# Learning what a McjB domain wants from a minibinder

The target is the Microcin J25-processing protein McjB C-terminal domain-containing protein from Bacillales.

Target sequence: MLRKIKNLLAMNNRMKLYLLEALLYLGWARILKARQFAKVAPTLGIEREETSHEHHETTERTLGYVSRSVRTMAKHTPWESKCMVMAMAAMKMLERRGIESTLYLGTAKDHTGKMIAHAWLRSGPYYITGYEEMNKFITVNTFANKLSVRGEASKMRQTS

Starting binder: DEDEDEEFDKELFDELPPLPKAKKKNSKERFAEQDKKIAKFFAKPGESEEDSIKRGRRLVGFLAMGESEDELQ

Modelled complex:
């Protein structure tokens, strides 16, 4: 028990910042969940498109930090919205760093025959959140977060 | 920098397992296969495949946001 607190205190500053950011975005995503899906969906990306599957060595460590921090902090949030909230939080953390991602929505039936949903996130060739059970679901929709277009417009405005 | 905890770095690498890559042969074929699965999953008598797919996407969107438990009318 006290070891977890001590490990947090001994953790390097970079990882502490990722954990704090993950907590804030998990809270943001939980608040956003209270809004209508029709208003949230455009912020996820372009429907029925996928970002590149190309491997980028320079982003690989960042993907690991984002995945680890979101998955670690999600253990401290309620059960009911973890998969969608985790995917949205991770997407925003990558977006802030200029990294593209694709959010997937899937469905299956549980043991009682009730329809359930699952969300997972991919960046490049790697799955970031929700990958443990994704194979049990059929993919119903996809949202590609392509930030490079906005970044190019912003950079073109900068003259010096 | 190099003085960072080596145990922490190993743990991070160990928790990024090589994941299966998405099938990427042809995006048109992948989406067509997805549409067939959606239509089959949501099929009901008297409904076209296009309508079943549209209904399924709407329902899963609501379900992912937790709205379906509030009994959408």
């Amino acid at each position: 028990m006290l070891r977890k607190i001590k490990n947090l205190l001994a953790m390097n500053n970079r990882m502490k910042l990722y954990l704090l950011e993950a907590l804030l975005y998990l809270g943001w995503a939980r608040i956003l969940k209270a809004r209508q899906f029709a208003k949230v969906a455009p912020t996820l990306g372009i429907e029925r498109e996928e970002t590149s599957h190309e491997h980028h060595e320079t982003t690989e460590r960042t993907l690991g930090y984002v995945s680890r921090s979101v998955r670690t902090m999600a253990k401290h949030t309620p059960w009911e919205s973890k998969c969608m909230v985790m995917a949205m939080a991770a997407m925003k953390m990558l977006e802030r760093r200029g990294i593209e991602s694709t959010l997937y929505l899937g469905t299956a039936k549980d043991h009682t025959g009730k329809m359930i949903a699952h969300a997972w996130l991919r960046s490049g060739p790697y799955y970031i959140t929700g990958y443990e059970e994704m194979n049990k679901f059929i993919t119903v929709n996809t949202f590609a977060n392509k930030l490079s277009v906005r970044g190019e417009a912003s950079k073109m405005r900068q003259t010096s | 920098d190099e003085d960072e905890d080596e145990e922490f770095d190993k743990e991070l690498f160990d928790e990024l397992p090589p994941l299966p890559k998405a099938k990427k042969k042809n995006s048109k074929e992948r989406f067509a296969e997805q549409d067939k699965k959606i239509a089959k999953f949501f099929a009901k008598p008297g409904e076209s495949e296009e309508d079943s797919i549209k209904r399924g996407r709407r329902l899963v969107g609501f379900l992912a946001m937790g709205e379906s438990e509030d009994e959408l009318q």

Every structure and binding outcome here is a computed prediction, and nothing has been measured.

## 1. E15->F + F41->L

In the binder's first helix, E15 forms a salt bridge with target R68. In its second, F41 lies against target T107, A108, K109, M115 and I138. Should this pair be avoided?

Result: Not necessarily; it is predicted to be neutral. F15 finds no steady partner and L41 keeps only target M115, losses that leave the tie unexplained. The starting binder remains the running best.

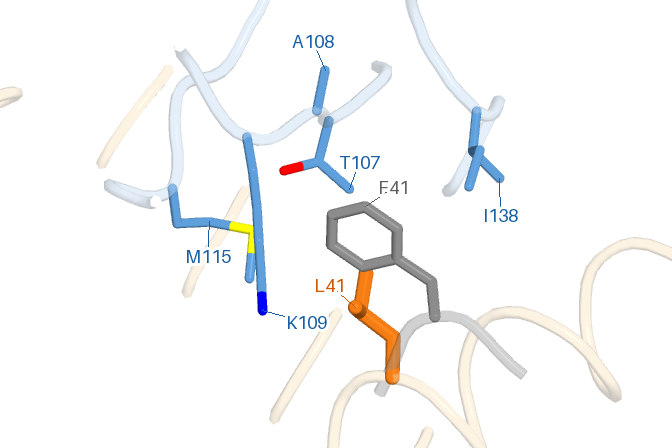
F41->L beside target T107, K109, M115 and I138, with the old side chain gray, the new one orange and target residues blue. The close-ups each come from a single predicted structure, whose polar contacts are dashed; the text goes by what most predictions agree on, which may be fewer bonds.

## 2. F13->W + A64->S

Binder F13, in helix 1, has no steady contact, while A64, in helix 3, grazes target M84, L105 and A117. How would binding shift with these changes?

Result: It is not expected to shift. W13 reaches target M15, Y65 and R68 without evident benefit. S64 still only brushes the target, probably because serine adds little bulk. Neither is kept.

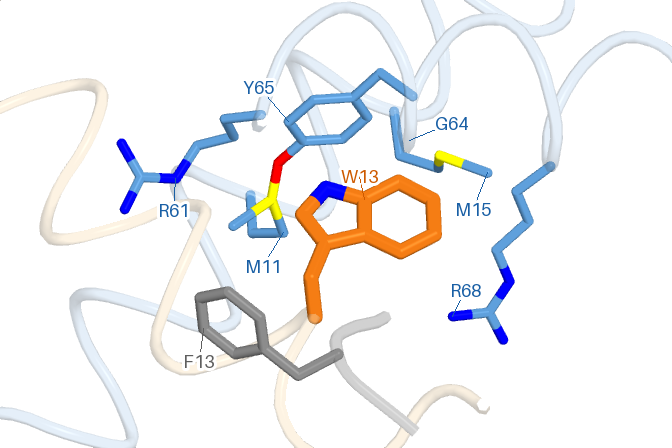
F13->W with target M15, Y65 and R68.

## 3. E11->V + F13->Y

In binder helix 1, E11 rests against target R68 and F13 has no lasting partner. Would these changes be a step backward?

Result: No, the prediction is more like standing still. V11 touches target M15 and R68, and Y13 stays unengaged. Position 11 seems not to need its charge. The running best stays.

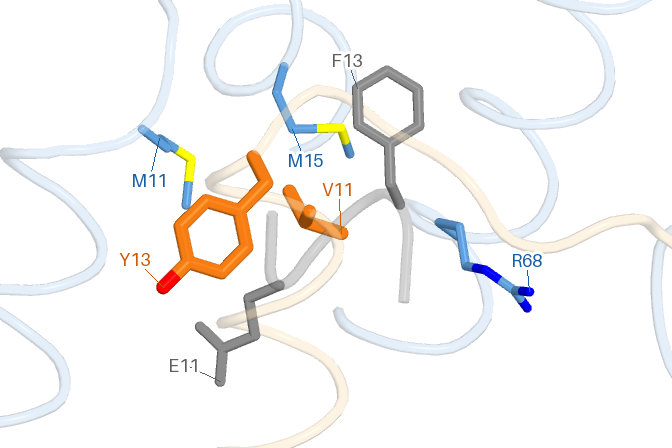
E11->V + F13->Y near target M15 and R68, with the old binder laid onto the new pose.

## 4. L19->N + L59->F

Binder L19, in the loop after helix 1, touches target Y126; L59, in helix 3, touches target M115. Is this mutant likely to strengthen binding?

Result: No, it is predicted to be neutral and is set aside. Polar N19 barely reaches target Y126, while F59 retains target M115. A new salt bridge between binder D9 and target R61 may offset the looser loop.

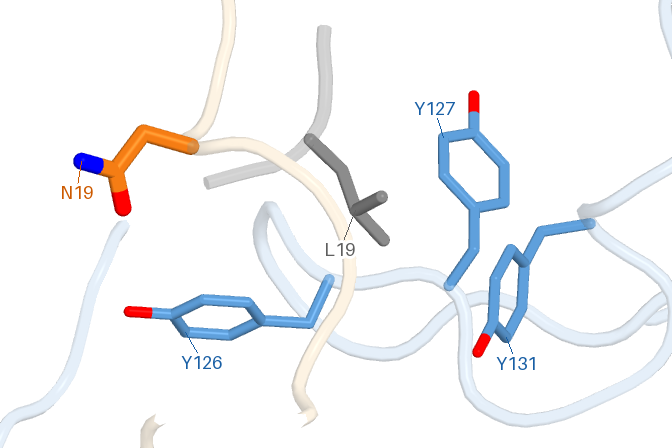
L19->N with target Y126, Y127 and Y131.

## 5. F31->Y + F42->W

In binder helix 2, F31 sits on target R48, E50 and T142, and F42 on target T107 and M115. Would you expect these changes to destabilise the complex?

Result: Yes, the modelled complex is less stable, so both are dropped. Y31 hydrogen-bonds to target E50 but leaves T142, and W42 adds target V140. Binder R57 loses its hydrogen bond to the V140 backbone. Either larger ring may disturb the fit.

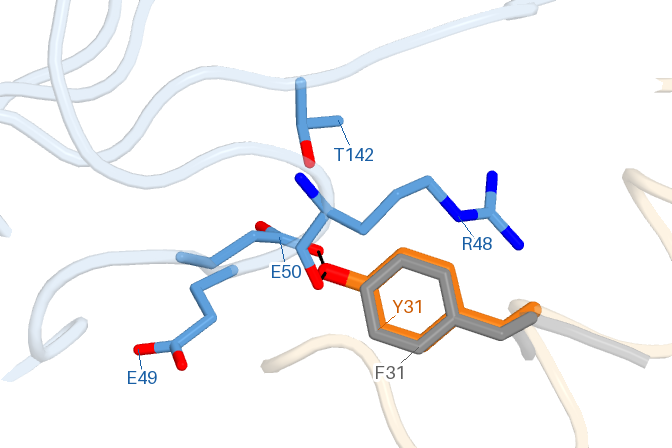
F31->Y among target R48, E49, E50 and T142.

## 6. F41->D + L63->Y

Binder F41 covers the target strands around T107 and M115, and L63, in helix 3, meets target M115, I116 and A117. True or false: this mutant would boost affinity.

Result: False; predicted affinity falls, and the running best stays. D41 has no steady contact, Y63 keeps only target M115, and binder R57 again loses its hydrogen bond. A short, charged side chain probably suits this largely nonpolar patch poorly, though Y63 may share the blame.

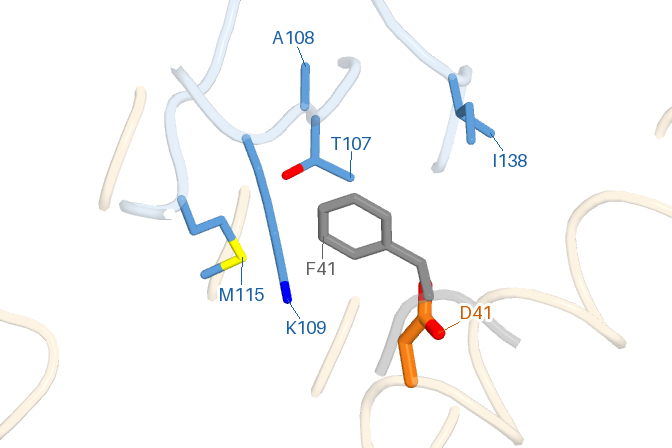
F41->D beside target T107, K109, M115 and I138.

## 7. L12->S + A22->N

Binder L12, in helix 1, leans on target Y65, and loop residue A22 skims target H53 and Y127. Should these changes be avoided?

Result: Not necessarily; predicted binding is about level. S12 only grazes target G64, Y65 and R68, and N22 has no steady partner. The pose shifts, bringing binder F13 onto target E60 and binder P17 onto target Y131, perhaps in compensation. Neither change is kept.

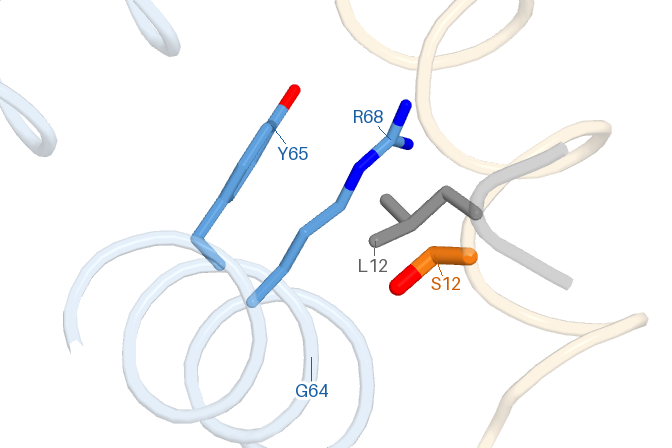
L12->S with target G64, Y65 and R68.

## 8. P17->A + L19->V

In the binder loop after helix 1, P17 makes no steady contact and L19 touches target Y126. How would binding shift if the binder took on both changes?

Result: It is predicted to strengthen, and this mutant becomes the running best. A17 contacts target Y127 and Y131, while V19 nestles against target H53, R122, P125 and Y127. Backbone hydrogen bonds join A17 to target Y127 and V19 to target P125.

Alanine has the backbone NH that proline lacks, and valine favors extended chains, so together they plausibly let the loop pair with the target like a strand.

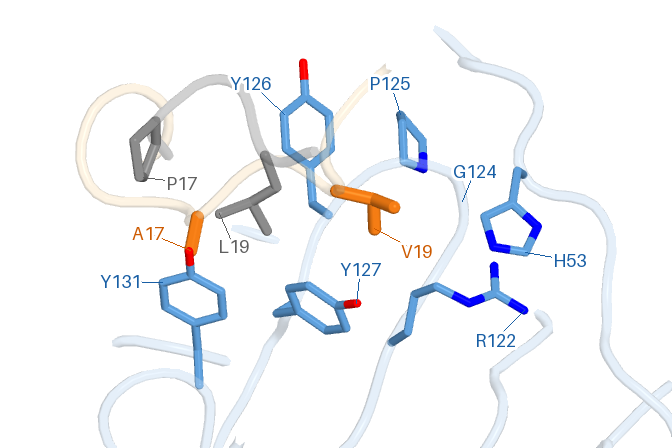
P17->A + L19->V near target H53, P125, Y127 and Y131, with the old binder laid onto the new pose.

## 9. R57->D + A64->E

In binder helix 3, R57 touches target R48, V140 and N141, hydrogen-bonding to the V140 backbone despite R48's like charge. A64 grazes target M84, L105 and A117. Would this mutant be a step backward?

Result: Yes, predicted binding worsens greatly, and it is discarded. D57 hydrogen-bonds to target N141 but sits near negative E47. E64 pushes against target L105, A117 and H118, and binder M65 loses target M84. Charge repulsion and a partly buried carboxylate could both contribute.

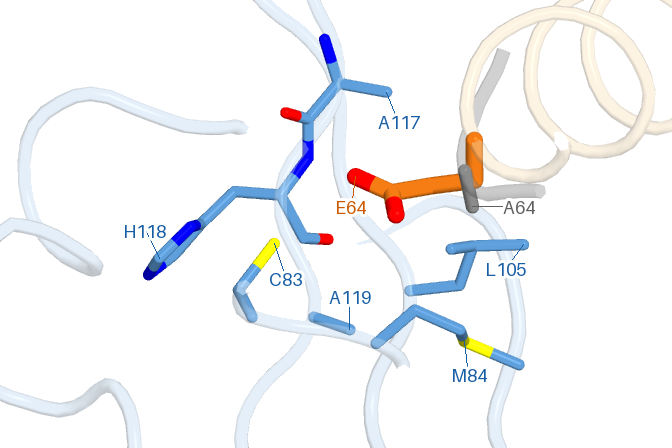
A64->E among target M84, L105, A117 and H118.

## 10. L16->F + F41->Y

Binder loop residue L16 rests on target L63, G64 and Y126, while F41 spans the patch around target T107 and M115. Are these changes likely to strengthen binding?

Result: No, they are predicted to weaken it and are dropped. F16 adds target S67, but binder A17 loses its backbone bond to target Y127. Y41 keeps only target T107 and I138. Extra bulk may dislodge the loop, and the hydroxyl may misplace the ring at 41.

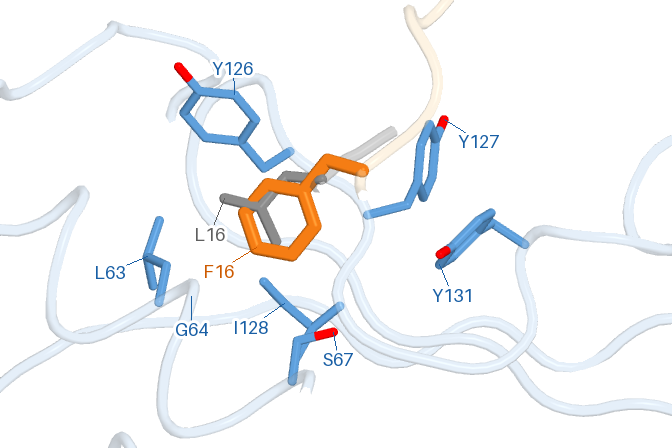
L16->F with target L63, G64, S67 and Y126.

## 11. D5->H + E15->N + A64->F

In binder helix 1, D5 skims target N12 and E15 now forms salt bridges with target R68 and R71. A64 lightly meets target M84, L105 and A117. Would you expect this trio to destabilise the complex?

Result: Yes, predicted stability drops, and the running best stands. H5 has no steady contact, and N15 trades the salt bridges for a backbone hydrogen bond with target Y131. F64 extends to target H118 and A119, while binder M65 loses target M84. Crowding at 64 is plausible, but the lost charges may matter too.

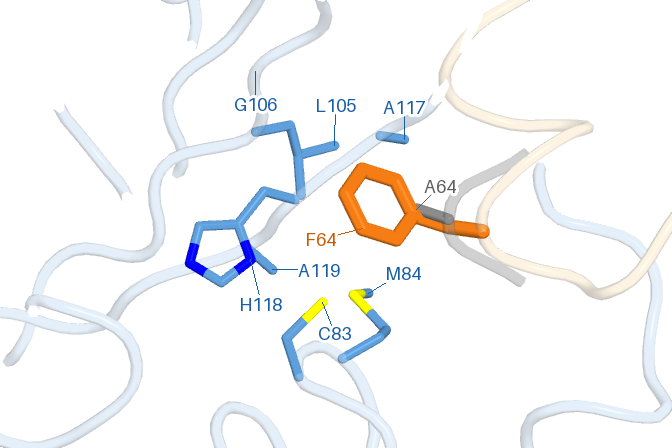
A64->F among target M84, L105, A117, H118 and A119.

## 12. D1->E + V60->I

Binder D1, at the chain's tip, has no steady partner; V60, in helix 3, touches target T107 and V140. True or false: these changes would boost affinity.

Result: False; computed affinity stays about level, and neither is kept. E1 remains free. I60 adds target L105 and G106, while binder R57 loses its hydrogen bond to target V140. There seems to be room for another methyl group, but little reward.

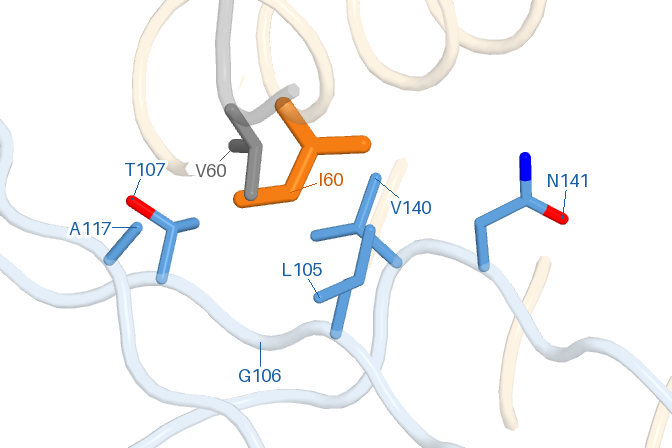
V60->I with target L105, G106, T107 and V140.

## 13. P18->V + M65->S

Binder loop residue P18 touches target Y126, and M65, in helix 3, lies against target K33, F37, V40 and M84. Should this pair be avoided?

Result: Yes, predicted binding drops, and the pair is rejected. V18 retains target Y126, but S65 keeps only target F37. Serine probably leaves this hydrophobic site underfilled, although losing proline's rigidity could also cost something.

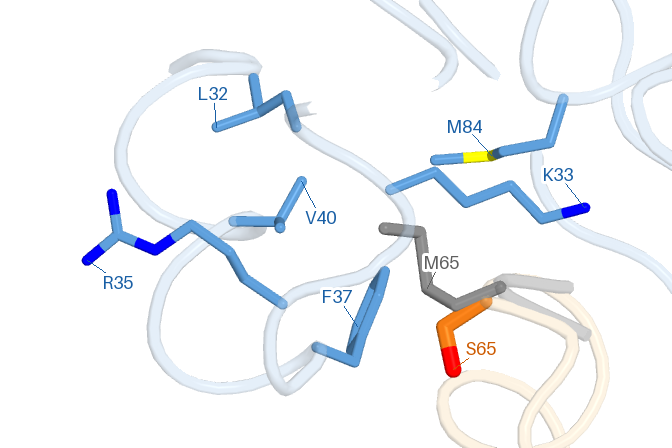
M65->S beside target K33, F37, V40 and M84.

## 14. R30->H + E69->Y

Binder R30, in helix 2, forms a salt bridge with target E50, and E69, in the tail, touches target K114. How would binding shift with this mutant?

Result: It is predicted to hold steady, so the running best stays. H30 barely reaches target E50, binder F31 loses that same partner, and Y69 moves to target M115. The salt bridge appears dispensable here.

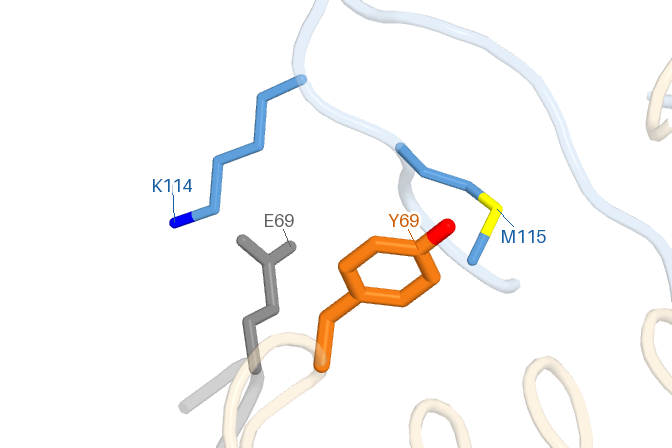
E69->Y with target K114 and M115.

## 15. D14->N + Q34->I

Binder D14, in helix 1, has no steady contact. Q34, in helix 2, hydrogen-bonds to target R48 and touches target T139. Would these changes be a step backward?

Result: No, they are a predicted step forward and give the new running best. N14 stays unengaged and I34 keeps only target T139. Binder V19 gains target Y126, while binder R57 loses its hydrogen bond to target V140. Isoleucine may suit the threonine's methyl group, but the contacts do not clearly explain the gain.

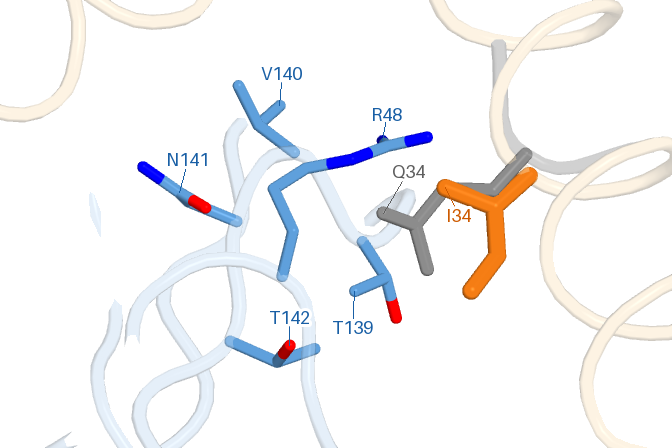
Q34->I with target R48, T139 and V140.

## 16. D5->E + F41->A + F42->L

Binder D5 grazes target N12. F41 and F42 both cover target T107 and M115, with F41 also reaching A108, K109 and I138. Is this mutant likely to strengthen binding?

Result: No, predicted binding is far weaker, and it is discarded. E5 gains a salt bridge with target R14, but neither A41 nor L42 holds a steady contact. Removing both rings probably strips away more nonpolar packing than a salt bridge can replace.

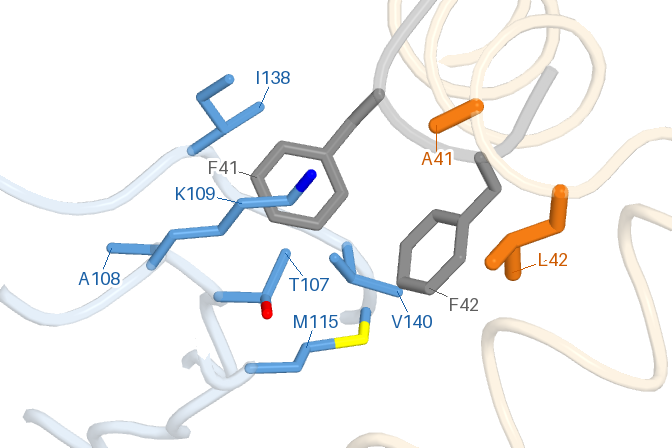
F41->A + F42->L beside target T107, M115, I138 and V140.

## 17. E15->G + A64->L

Binder E15 pairs with target R68 and R71, and A64 brushes target K33, M84, L105 and A117. Would you expect these changes to destabilise the complex?

Result: Yes, the complex is predicted to be less stable, so neither is kept. G15 loses the salt bridges and may loosen its helix. L64 presses on target M84, L105, A117, H118 and A119. Every large residue tried at 64 accompanies a decline, suggesting limited room, though none is tested alone.

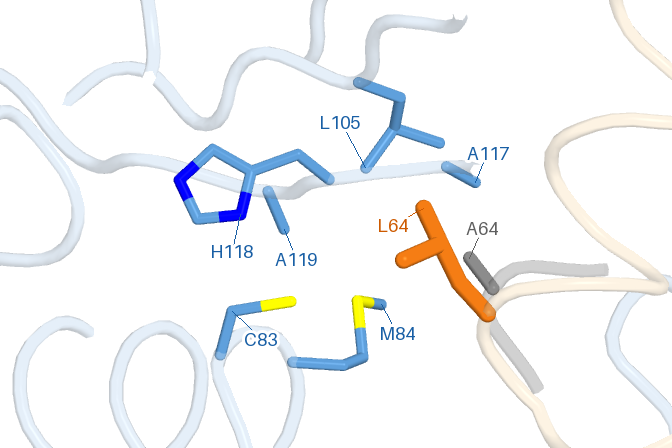
A64->L among target M84, L105, A117, H118 and A119.

## 18. K23->E + V60->A

Binder loop residue K23 has no steady partner, and V60 touches target T107 and V140. True or false: this mutant would boost affinity.

Result: False; predicted affinity is about the same, and the running best stays. E23 skims target H53 and Y127. A60 keeps only target V140, which binder F42 now also touches, perhaps making up for the smaller side chain.

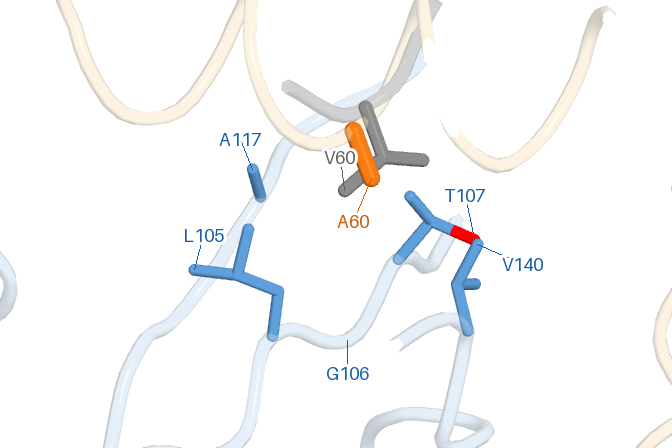
V60->A with target L105, T107 and V140.

## 19. V60->A + F62->L + M65->F

In binder helix 3, V60 touches target T107 and V140, F62 grazes target F37, and M65 lies against target K33, F37, V40 and M84. Should this combination be avoided?

Result: No, it boosts predicted binding and becomes the running best. A60 keeps target V140, L62 has no steady contact, and binder L59 leaves target M115. F65 retains methionine's partners and adds target R35, Q36 and M88. The ring probably fills this site better, though its effect cannot be separated from the other changes.

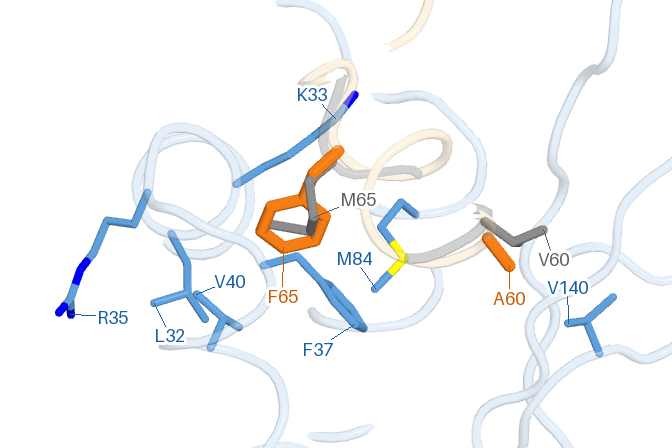
M65->F + V60->A with target K33, F37, V40, M84 and V140.

## What this target wants

The best design overall carries D14->N + P17->A + L19->V + Q34->I + V60->A + F62->L + M65->F. It is predicted to bind far better than the start, with a confidently modelled interface.

Final binder: DEDEDEEFDKELFNELAPVPKAKKKNSKERFAEIDKKIAKFFAKPGESEEDSIKRGRRLAGLLAFGESEDELQ

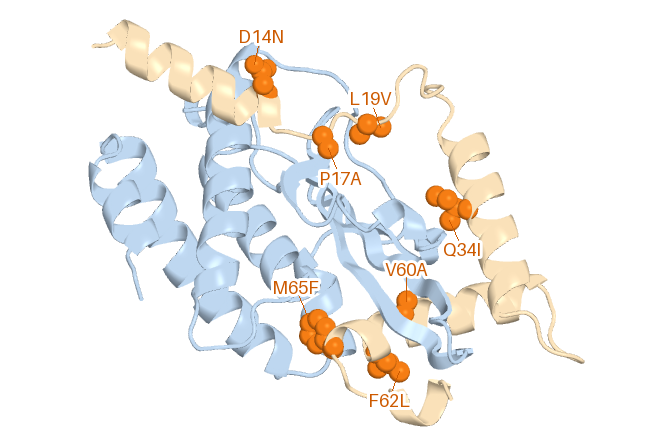
The final complex, with the target pale blue, the binder pale orange and side chains that differ from the start as orange spheres.

The predictions favor a binder loop that pairs its backbone with target P125 and Y127, using alanine at 17 and valine at 19. They favor hydrophobic cover of the target strands around T107, M115 and V140, supplied by binder F41, F42 and L63, with I34 on nearby target T139. At binder position 65, they favor a large nonpolar side chain, here phenylalanine, against target F37, V40 and M84.

Around these anchors, binder D9 and E15 meet target arginines, while binder R57 pairs with target E47. Binder positions 11, 13, 30 and 60 appear more forgiving.

Since the changes come in groups, the warnings are tentative. The predictions favor keeping binder position 64 small, and avoiding an acid at 57, serine at 65, bulkier rings at 16, 31 and 42, and the loss of both phenylalanines at 41 and 42.